The binder covers a mostly helical surface of hemerythrin from Candidatus Collierbacteria, where aromatic and aliphatic side chains lie among acidic ones, bordered by loops and the target's N-terminus. All structures here are computed, and every statement about binding rests on calculation rather than experiment.

Target sequence: MLYMPILTWTKENSVGVKEIDLQHQKMFSIINDLYDSMVVFKAHEGIDEVIESLVDYADFHFKTEEKYFEKFDYEEKEVHEAIHQEYRDEVKRLTEKKGEGVGVEVSYDIFDFLQKWWVGHINFEDKKYTECFNSHGLS

Starting minibinder, 69 residues: MTEEERLLENGRIGFAIIKLAVRLGVSSKDIEEIHEEIEDFFEGVESDEELAEFVEIMIAAIERLARRR

The predicted pose of the binder on its target:
């Protein structure tokens, strides 16, 4: 039986912008790395570096999108950036909770949040900017 | 199936078991014990039948632990 990662990017996830699609694929790769680290039962201590990679790459990715929102005067820029800020706030809350040593289940809460948020955000919110970006020559 | 592929597949099953325990509100201490039992089981598992039986036993144990809260 072939092994499948927990998240697989397919054309159904595409937002019609190659640079952004590649970044989304990298984001899935980092989430898959987090999952792989957790399945060898290092959930509490062995995952901090992967979480740091997630935070760093998400910030880079959001800055890429937000730069284009500004450049192209994307109509929903303010709403979309507020959603990015809500993500940053929740990740900060969860990672602070983990650092307090509240319990091993926090690592599973972090993974569950990341998996659901990224799949949902890519499939619903990010597709809203496709027409704007494509009309300005970005595809 | 390579050894790495089998390890990750077993890990997926263990991960799902632990997520159920977390969702049902099992205590952190009991979740740590569940971790250890799952790890020990996968070191010695030899068949799909052993795996299926283990999963059934763990689900039942988790449900009992969740009720005690």
């Amino acid at each position: 039986m072939l092994y499948m990662p927990i998240l697989t990017w397919t054309k159904e996830n595409s937002v019609g912008v190659k640079e952004i699609d590649l970044q989304h694929q990298k984001m899935f790769s980092i989430i898959n790395d987090l999952y792989d680290s957790m399945v060898v039962f290092k959930a509490h201590e062995g995952i901090d570096e992967v979480i740091e990679s997630l935070v760093d790459y998400a910030d880079f990715h959001f800055k890429t999108e937000e730069k284009y929102f500004e450049k192209f005067d994307y109509e929903e820029k303010e709403v979309h950036e507020a959603i990015h800020q809500e993500y940053r706030d929740e990740v900060k809350r969860l990672t602070e909770k983990k650092g307090e040593g509240v319990g091993v289940e926090v690592s599973y809460d972090i993974f569950d949040f990341l998996q659901k948020w990224w799949v949902g955000h890519i499939n619903f919110e990010d597709k809203k900017y496709t027409e704007c970006f494509n009309s300005h020559g970005l595809s | 199936m390579t050894e790495e592929e089998r390890l990750l597949e077993n890990g997926r099953i263990g991960f799902a078991i632990i997520k159920l325990a977390v969702r049902l509100g099992v205590s952190s201490k009991d979740i740590e014990e569940i971790h250890e039992e799952i790890e020990d089981f996968f070191e010695g598992v030899e068949s799909d039948e052993e795996l299926a039986e283990f999963v059934e036993i763990m689900i039942a144990a988790i449900e009992r632990l969740a009720r005690r809260r």

The binder's first helix runs past target Y3, Y35, V39 and Y108, while its second faces target F41, V104 and E105. Each variant is built on the best design so far, called the reference, and compared with it. Mutated positions always belong to the binder.

## Variant 1: position 8

The mutation is L to Y at position 8, in the first helix, where the leucine rests against target Y3. Predicted affinity improves, and the variant becomes the reference.

The tyrosine keeps that contact, reaches target V39 and hydrogen-bonds to target D36. A ring tipped with a hydroxyl probably suits this mix of nonpolar and acidic neighbors. Elsewhere, binder E5 gains a backbone hydrogen bond with target Y3, while binder H35 loses its hydrogen bond to target Y108 and binder E39 leaves target F41.

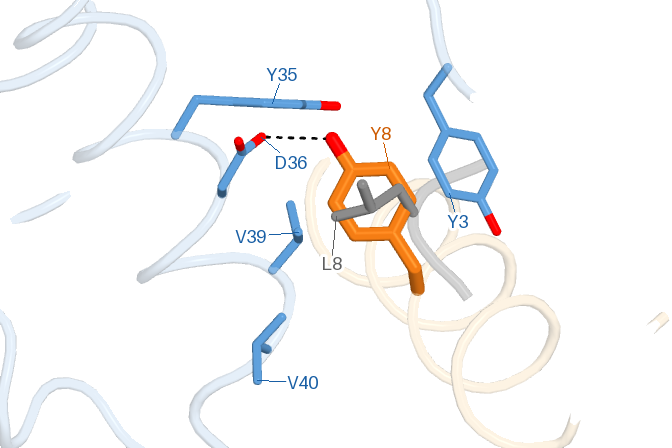
L to Y at position 8 near target Y3, D36 and V39, with the old side chain gray, the new one orange and target residues blue. Each close-up shows one of several predicted models, with close polar atoms joined by dashes; some don't hold up in repeat predictions, and the text doesn't count them.

## Variant 2: position 1

M to Q at position 1 changes the binder's first residue, which has no stable contact with the target. In predicted binding, this is neither a gain nor a loss, and the reference stays.

The glutamine finds no partner either. Binder E5 loses its contacts with target Y3 at no apparent cost, suggesting that they matter little.

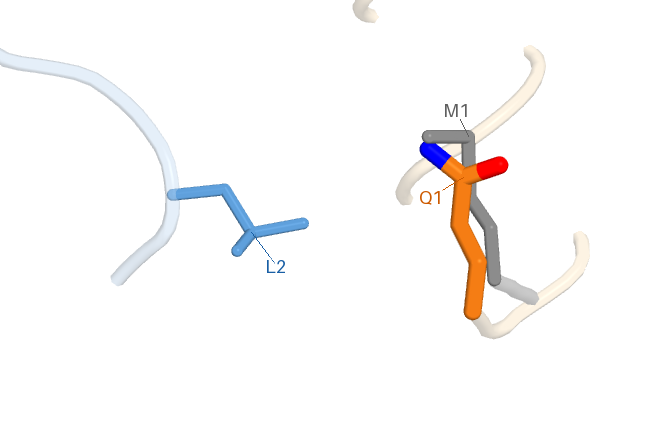
M to Q at position 1, with target L2.

## Variant 3: position 11

G to D at position 11 replaces a first-helix glycine that only grazes target V39. The modelled comparison favors the reference by a wide margin.

The variant cannot be placed on the target with confidence, so its contacts are unknown. Glycine probably leaves room for the helix to approach closely, whereas aspartate would push bulk and charge toward a nonpolar side chain.

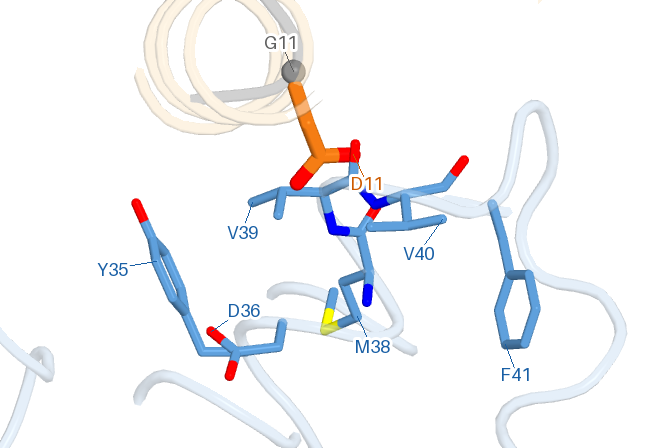
G to D at position 11, laid onto the earlier design's pose, near target D36, V39 and F41.

## Variant 4: positions 15 and 19

This variant combines F to I at position 15 with K to N at position 19, both in the first helix. The phenylalanine nestles among target Y35, M38, V39, Y108 and F111, and the lysine forms a salt bridge with target D112. Together, the mutations are predicted to loosen binding greatly, and neither is kept.

No reliable pose emerges. Isoleucine may be unable to fill the hydrophobic pocket as a ring does, but the lysine's charge disappears too, and the two effects cannot be separated.

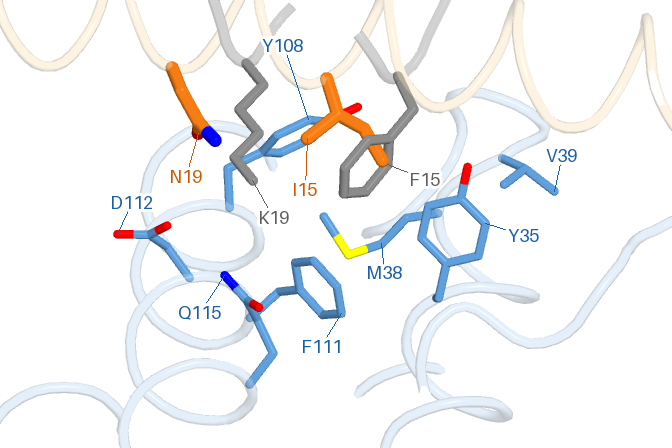
F to I at position 15 and K to N at position 19, with target Y35, Y108, F111 and D112.

## Variant 5: positions 12 and 15

R to H at position 12 comes with F to Q at position 15. The arginine lies against target Y35 and V39, one helical turn from the phenylalanine in its pocket. Predicted affinity declines sharply, so the reference stands.

The binding pose is again uncertain. A polar amide is plausibly a poor match for the pocket, although the histidine may also contribute. Both variants that replace binder F15 fare badly, which points to that ring without isolating it.

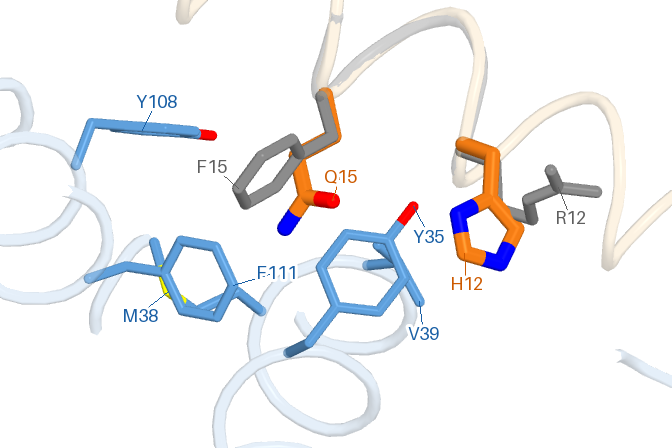
R to H at position 12 and F to Q at position 15, laid onto the earlier design's pose, with target Y35, V39 and Y108.

## Variant 6: positions 5 and 8

The mutations are E to F at position 5 and Y to I at position 8. The glutamate touches target Y3 and shares a backbone hydrogen bond with it, while the tyrosine contacts target Y3, D36 and V39. For predicted binding, the pair is a step backward and is dropped.

The model yields no trustworthy placement. Isoleucine cannot hydrogen-bond to target D36 through its side chain, and phenylalanine may crowd the target's N-terminus; either could be responsible.

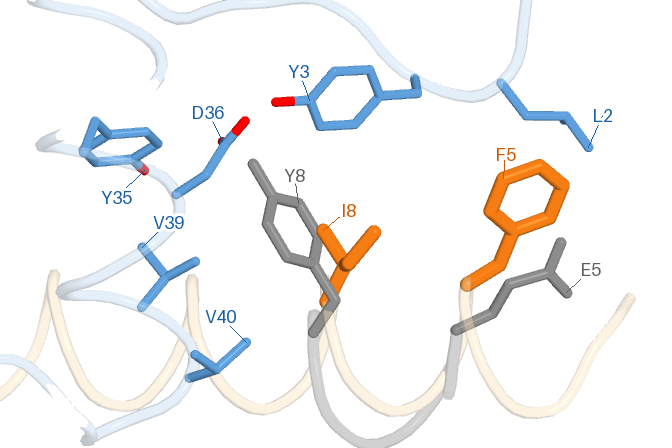
E to F at position 5 and Y to I at position 8, with target L2, Y3, D36 and V39.

## Variant 7: positions 12 and 32

R to Q at position 12 is paired with E to N at position 32, in the second helix. The arginine leans on target Y35 and V39, and the glutamate brushes target G103 and V104. The predicted advantage goes to the variant, and both mutations carry forward.

The glutamine retains both contacts and adds a hydrogen bond to target Y35, while the asparagine hydrogen-bonds to the backbone of target V104. Binder E39 returns to target F41, and binder E5 loses its backbone hydrogen bond. Neutral amides, which both donate and accept hydrogen bonds, may fit these sites better than charges, but neither mutation can be credited alone.

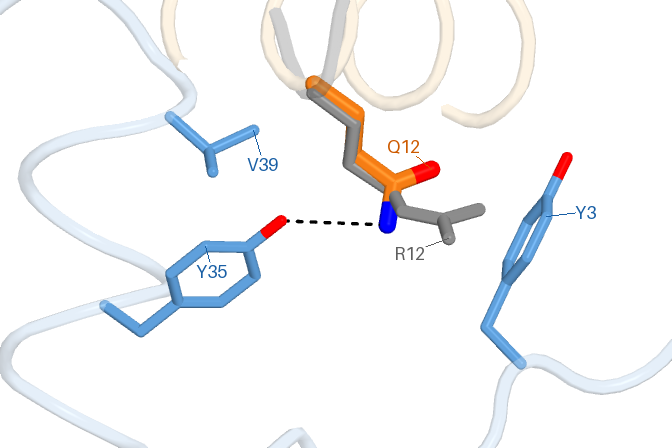
R to Q at position 12, with target Y3, Y35 and V39.

## Variant 8: position 19

K to V at position 19 replaces a lysine that, in the current reference, only skims target Y108, D112 and Q115. The mutation is predicted to preserve binding and is not adopted.

The valine makes slight contact with target Y108, and binder H35 now packs against that ring. The lysine's charge appears dispensable here.

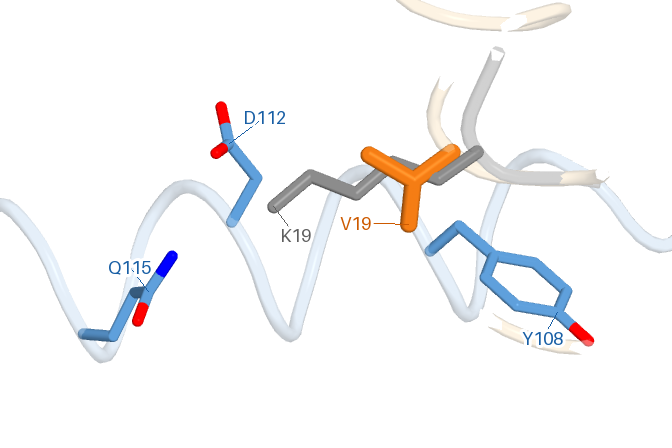
K to V at position 19, with target Y108, D112 and Q115.

## Variant 9: position 9

E to A at position 9 shortens a first-helix residue that touches and hydrogen-bonds to target Y3. Predicted affinity stays level, and the reference is unchanged.

The alanine has no lasting contact with the target. The lost hydrogen bond probably contributes little because it lies at the edge of the site, where water competes for it.

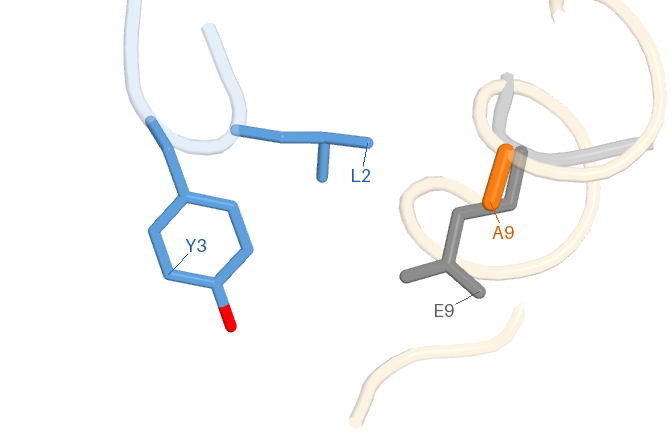
E to A at position 9, with target L2 and Y3.

## Variant 10: positions 8 and 12

Y to N at position 8 accompanies Q to V at position 12. The tyrosine hydrogen-bonds to target D36 and packs against Y3 and V39; the glutamine hydrogen-bonds to target Y35 and also touches V39. In modelled binding, this is a large step backward, and both mutations are discarded.

The asparagine contacts only target Y3, and the valine scarcely reaches target Y35 and V39. Both hydrogen bonds and much of the packing disappear, so the shorter side chains likely leave this patch underfilled. Each one's share is unknown.

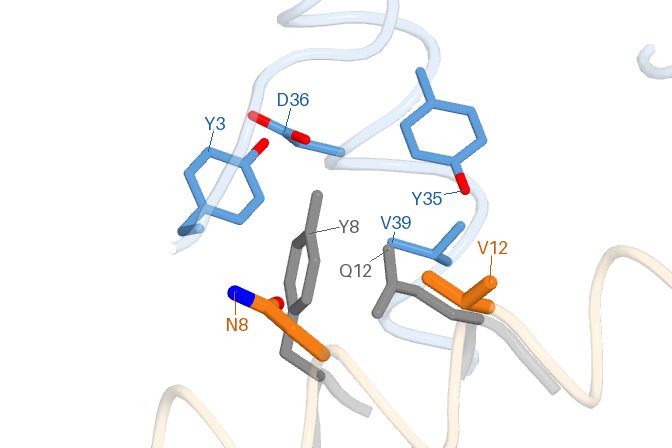
Y to N at position 8 and Q to V at position 12, with target Y3, Y35, D36 and V39.

## Variant 11: position 36

E to G at position 36 removes a second-helix side chain with no regular partner on the target. The computed comparison is a tie, so the reference remains.

The glycine makes no contact either. Although glycine tends to destabilize helices, no penalty is apparent here.

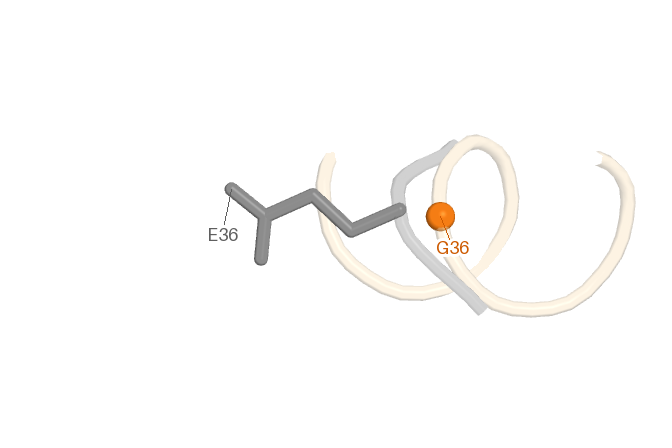
E to G at position 36, with no target residue close enough to be drawn.

## Variant 12: position 23

R to Y at position 23 replaces a first-helix arginine that sits near the like charge of target K116. Binding is predicted to hold steady, and the mutation is left out.

The tyrosine removes the pairing of positive charges but forms no persistent contact. Any repulsion was probably weak and screened by solvent.

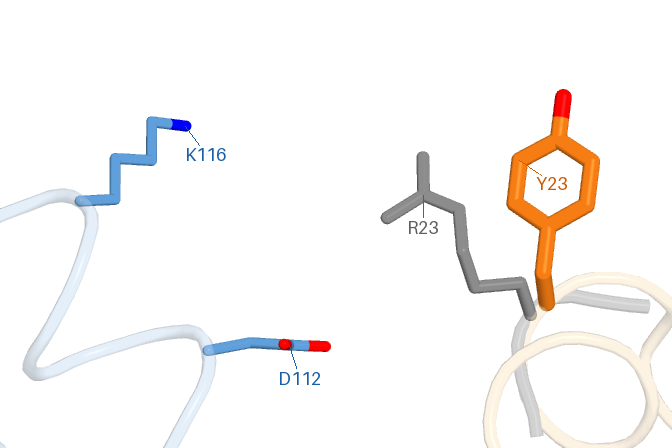
R to Y at position 23, with target D112 and K116.

## Variant 13: positions 28 and 35

S to A at position 28 and H to Y at position 35 both alter the second helix. The serine hydrogen-bonds to target E105 and the backbone of V102, while the histidine rests on target F41 and V104. Predicted affinity shows no real departure from the reference, which is retained.

The alanine loses both hydrogen bonds and only grazes target E105. The new tyrosine keeps the histidine's packing and hydrogen-bonds to the backbone of target F41. A loss and a gain may cancel, or both may be minor.

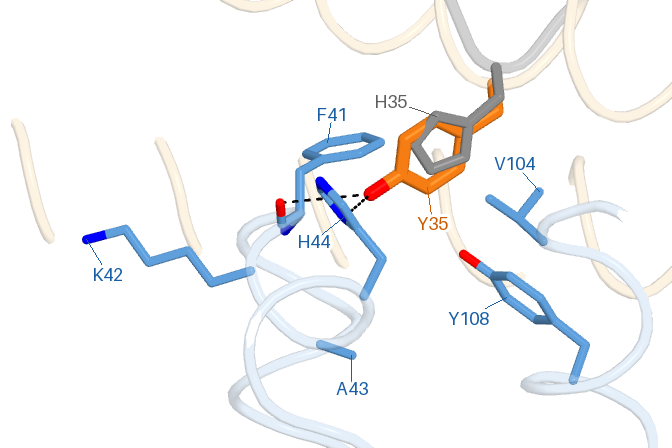
H to Y at position 35, with target F41, V104 and Y108.

## Variant 14: position 22

V to I at position 22 enlarges a first-helix residue that lies against target E105. In predicted binding this is an improvement, and the variant becomes the reference.

The isoleucine keeps that contact and extends to target Y108, which binder H35 now also packs against. The extra carbon probably fills a small gap beside the aromatic ring.

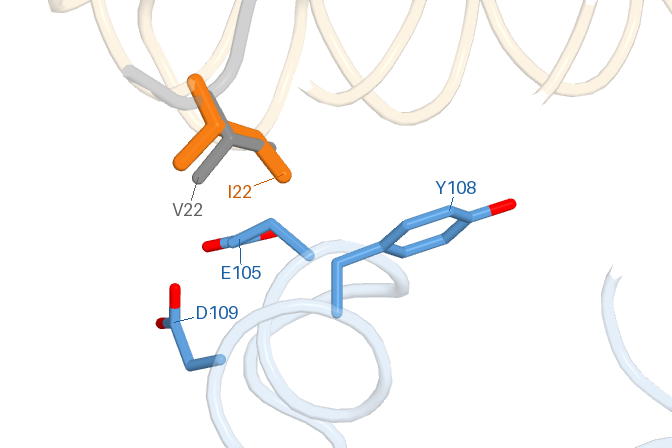
V to I at position 22, with target E105, Y108 and D109.

## Variant 15: position 19

K to Q at position 19 replaces a lysine that, in this reference, forms a salt bridge with target D112. The prediction puts variant and reference about even, and the lysine stays.

The glutamine loses the bridge and touches target Y108 only lightly. As with valine, the result suggests that this ion pair adds little.

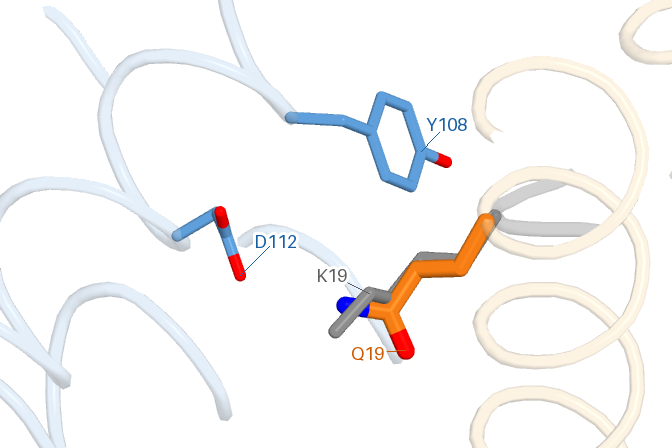
K to Q at position 19, with target Y108 and D112.

## Variant 16: position 19

K to I at position 19 again replaces the partner of target D112. The mutation is predicted to loosen binding and is not kept.

The isoleucine packs against target Y108. Losing the salt bridge is an insufficient explanation, since valine and glutamine are tolerated without it. The branched side chain might crowd the ring now shared with binder I22, but the contacts do not settle the cause.

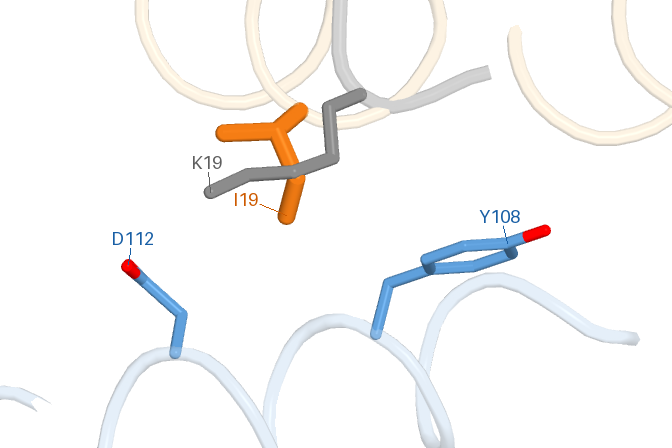
K to I at position 19, with target Y108 and D112.

## Variant 17: position 12

Q to M at position 12 replaces the glutamine that hydrogen-bonds to target Y35 and packs against Y35 and V39. Expected affinity is essentially unchanged, so the glutamine remains.

The methionine contacts only target V39. The hydrogen bond therefore seems optional, perhaps because a long, flexible nonpolar side chain compensates through packing.

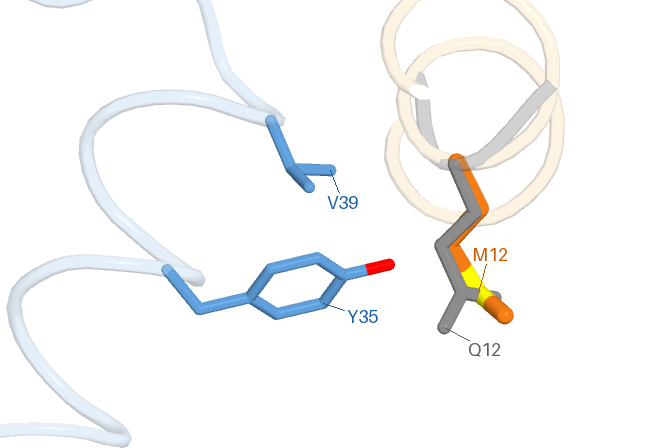
Q to M at position 12, with target Y35 and V39.

## Variant 18: position 42

F to L at position 42 changes a second-helix residue that sits against target F41. Predicted binding is an improvement over the reference, and the mutation is kept.

The leucine holds the same contact, and binder I18 now packs against target F41 as well. The smaller side chain may let the two helices settle more closely around that ring.

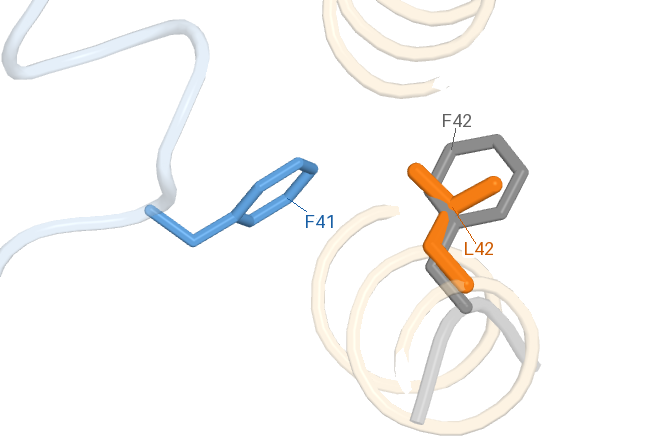
F to L at position 42, with target F41.

## What the target favors

The best design overall is variant 18, with Y8, Q12, I22, N32 and L42 as its changes from the start. It is predicted to bind far better than the starting design, and its interface is modelled with confidence.

Final sequence: MTEEERLYENGQIGFAIIKLAIRLGVSSKDINEIHEEIEDFLEGVESDEELAEFVEIMIAAIERLARRR

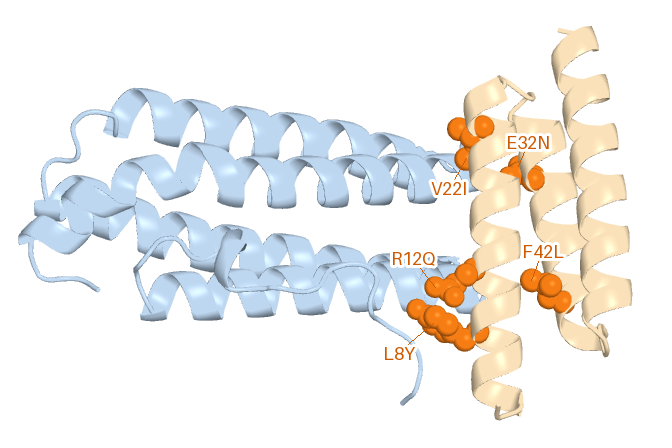
The whole final complex, with the target pale blue, the binder pale orange and side chains that differ from the start as orange spheres.

The predictions favor a closely fitted, largely hydrophobic interface. Binder F15 occupies the pocket formed by target Y35, M38, V39, Y108 and F111, and seems worth preserving, although it is never mutated alone. Tyrosine at position 8 combines packing with a hydrogen bond to target D36, and a long side chain such as glutamine or methionine suits position 12. Isoleucine at position 22 reaches target Y108, while binder I18, H35, I38, E39 and L42 surround target F41, with leucine preferred to phenylalanine at position 42.

Binder S28 and N32 add hydrogen bonds around target V102 to E105, though their individual value is unresolved. Positions 1, 9, 23 and 36 tolerate the substitutions tried, and the salt bridge to target D112 appears optional. The predictions argue against aspartate in place of binder G11, isoleucine at position 19, combinations that remove the ring at position 15, and shortening positions 8 and 12 together.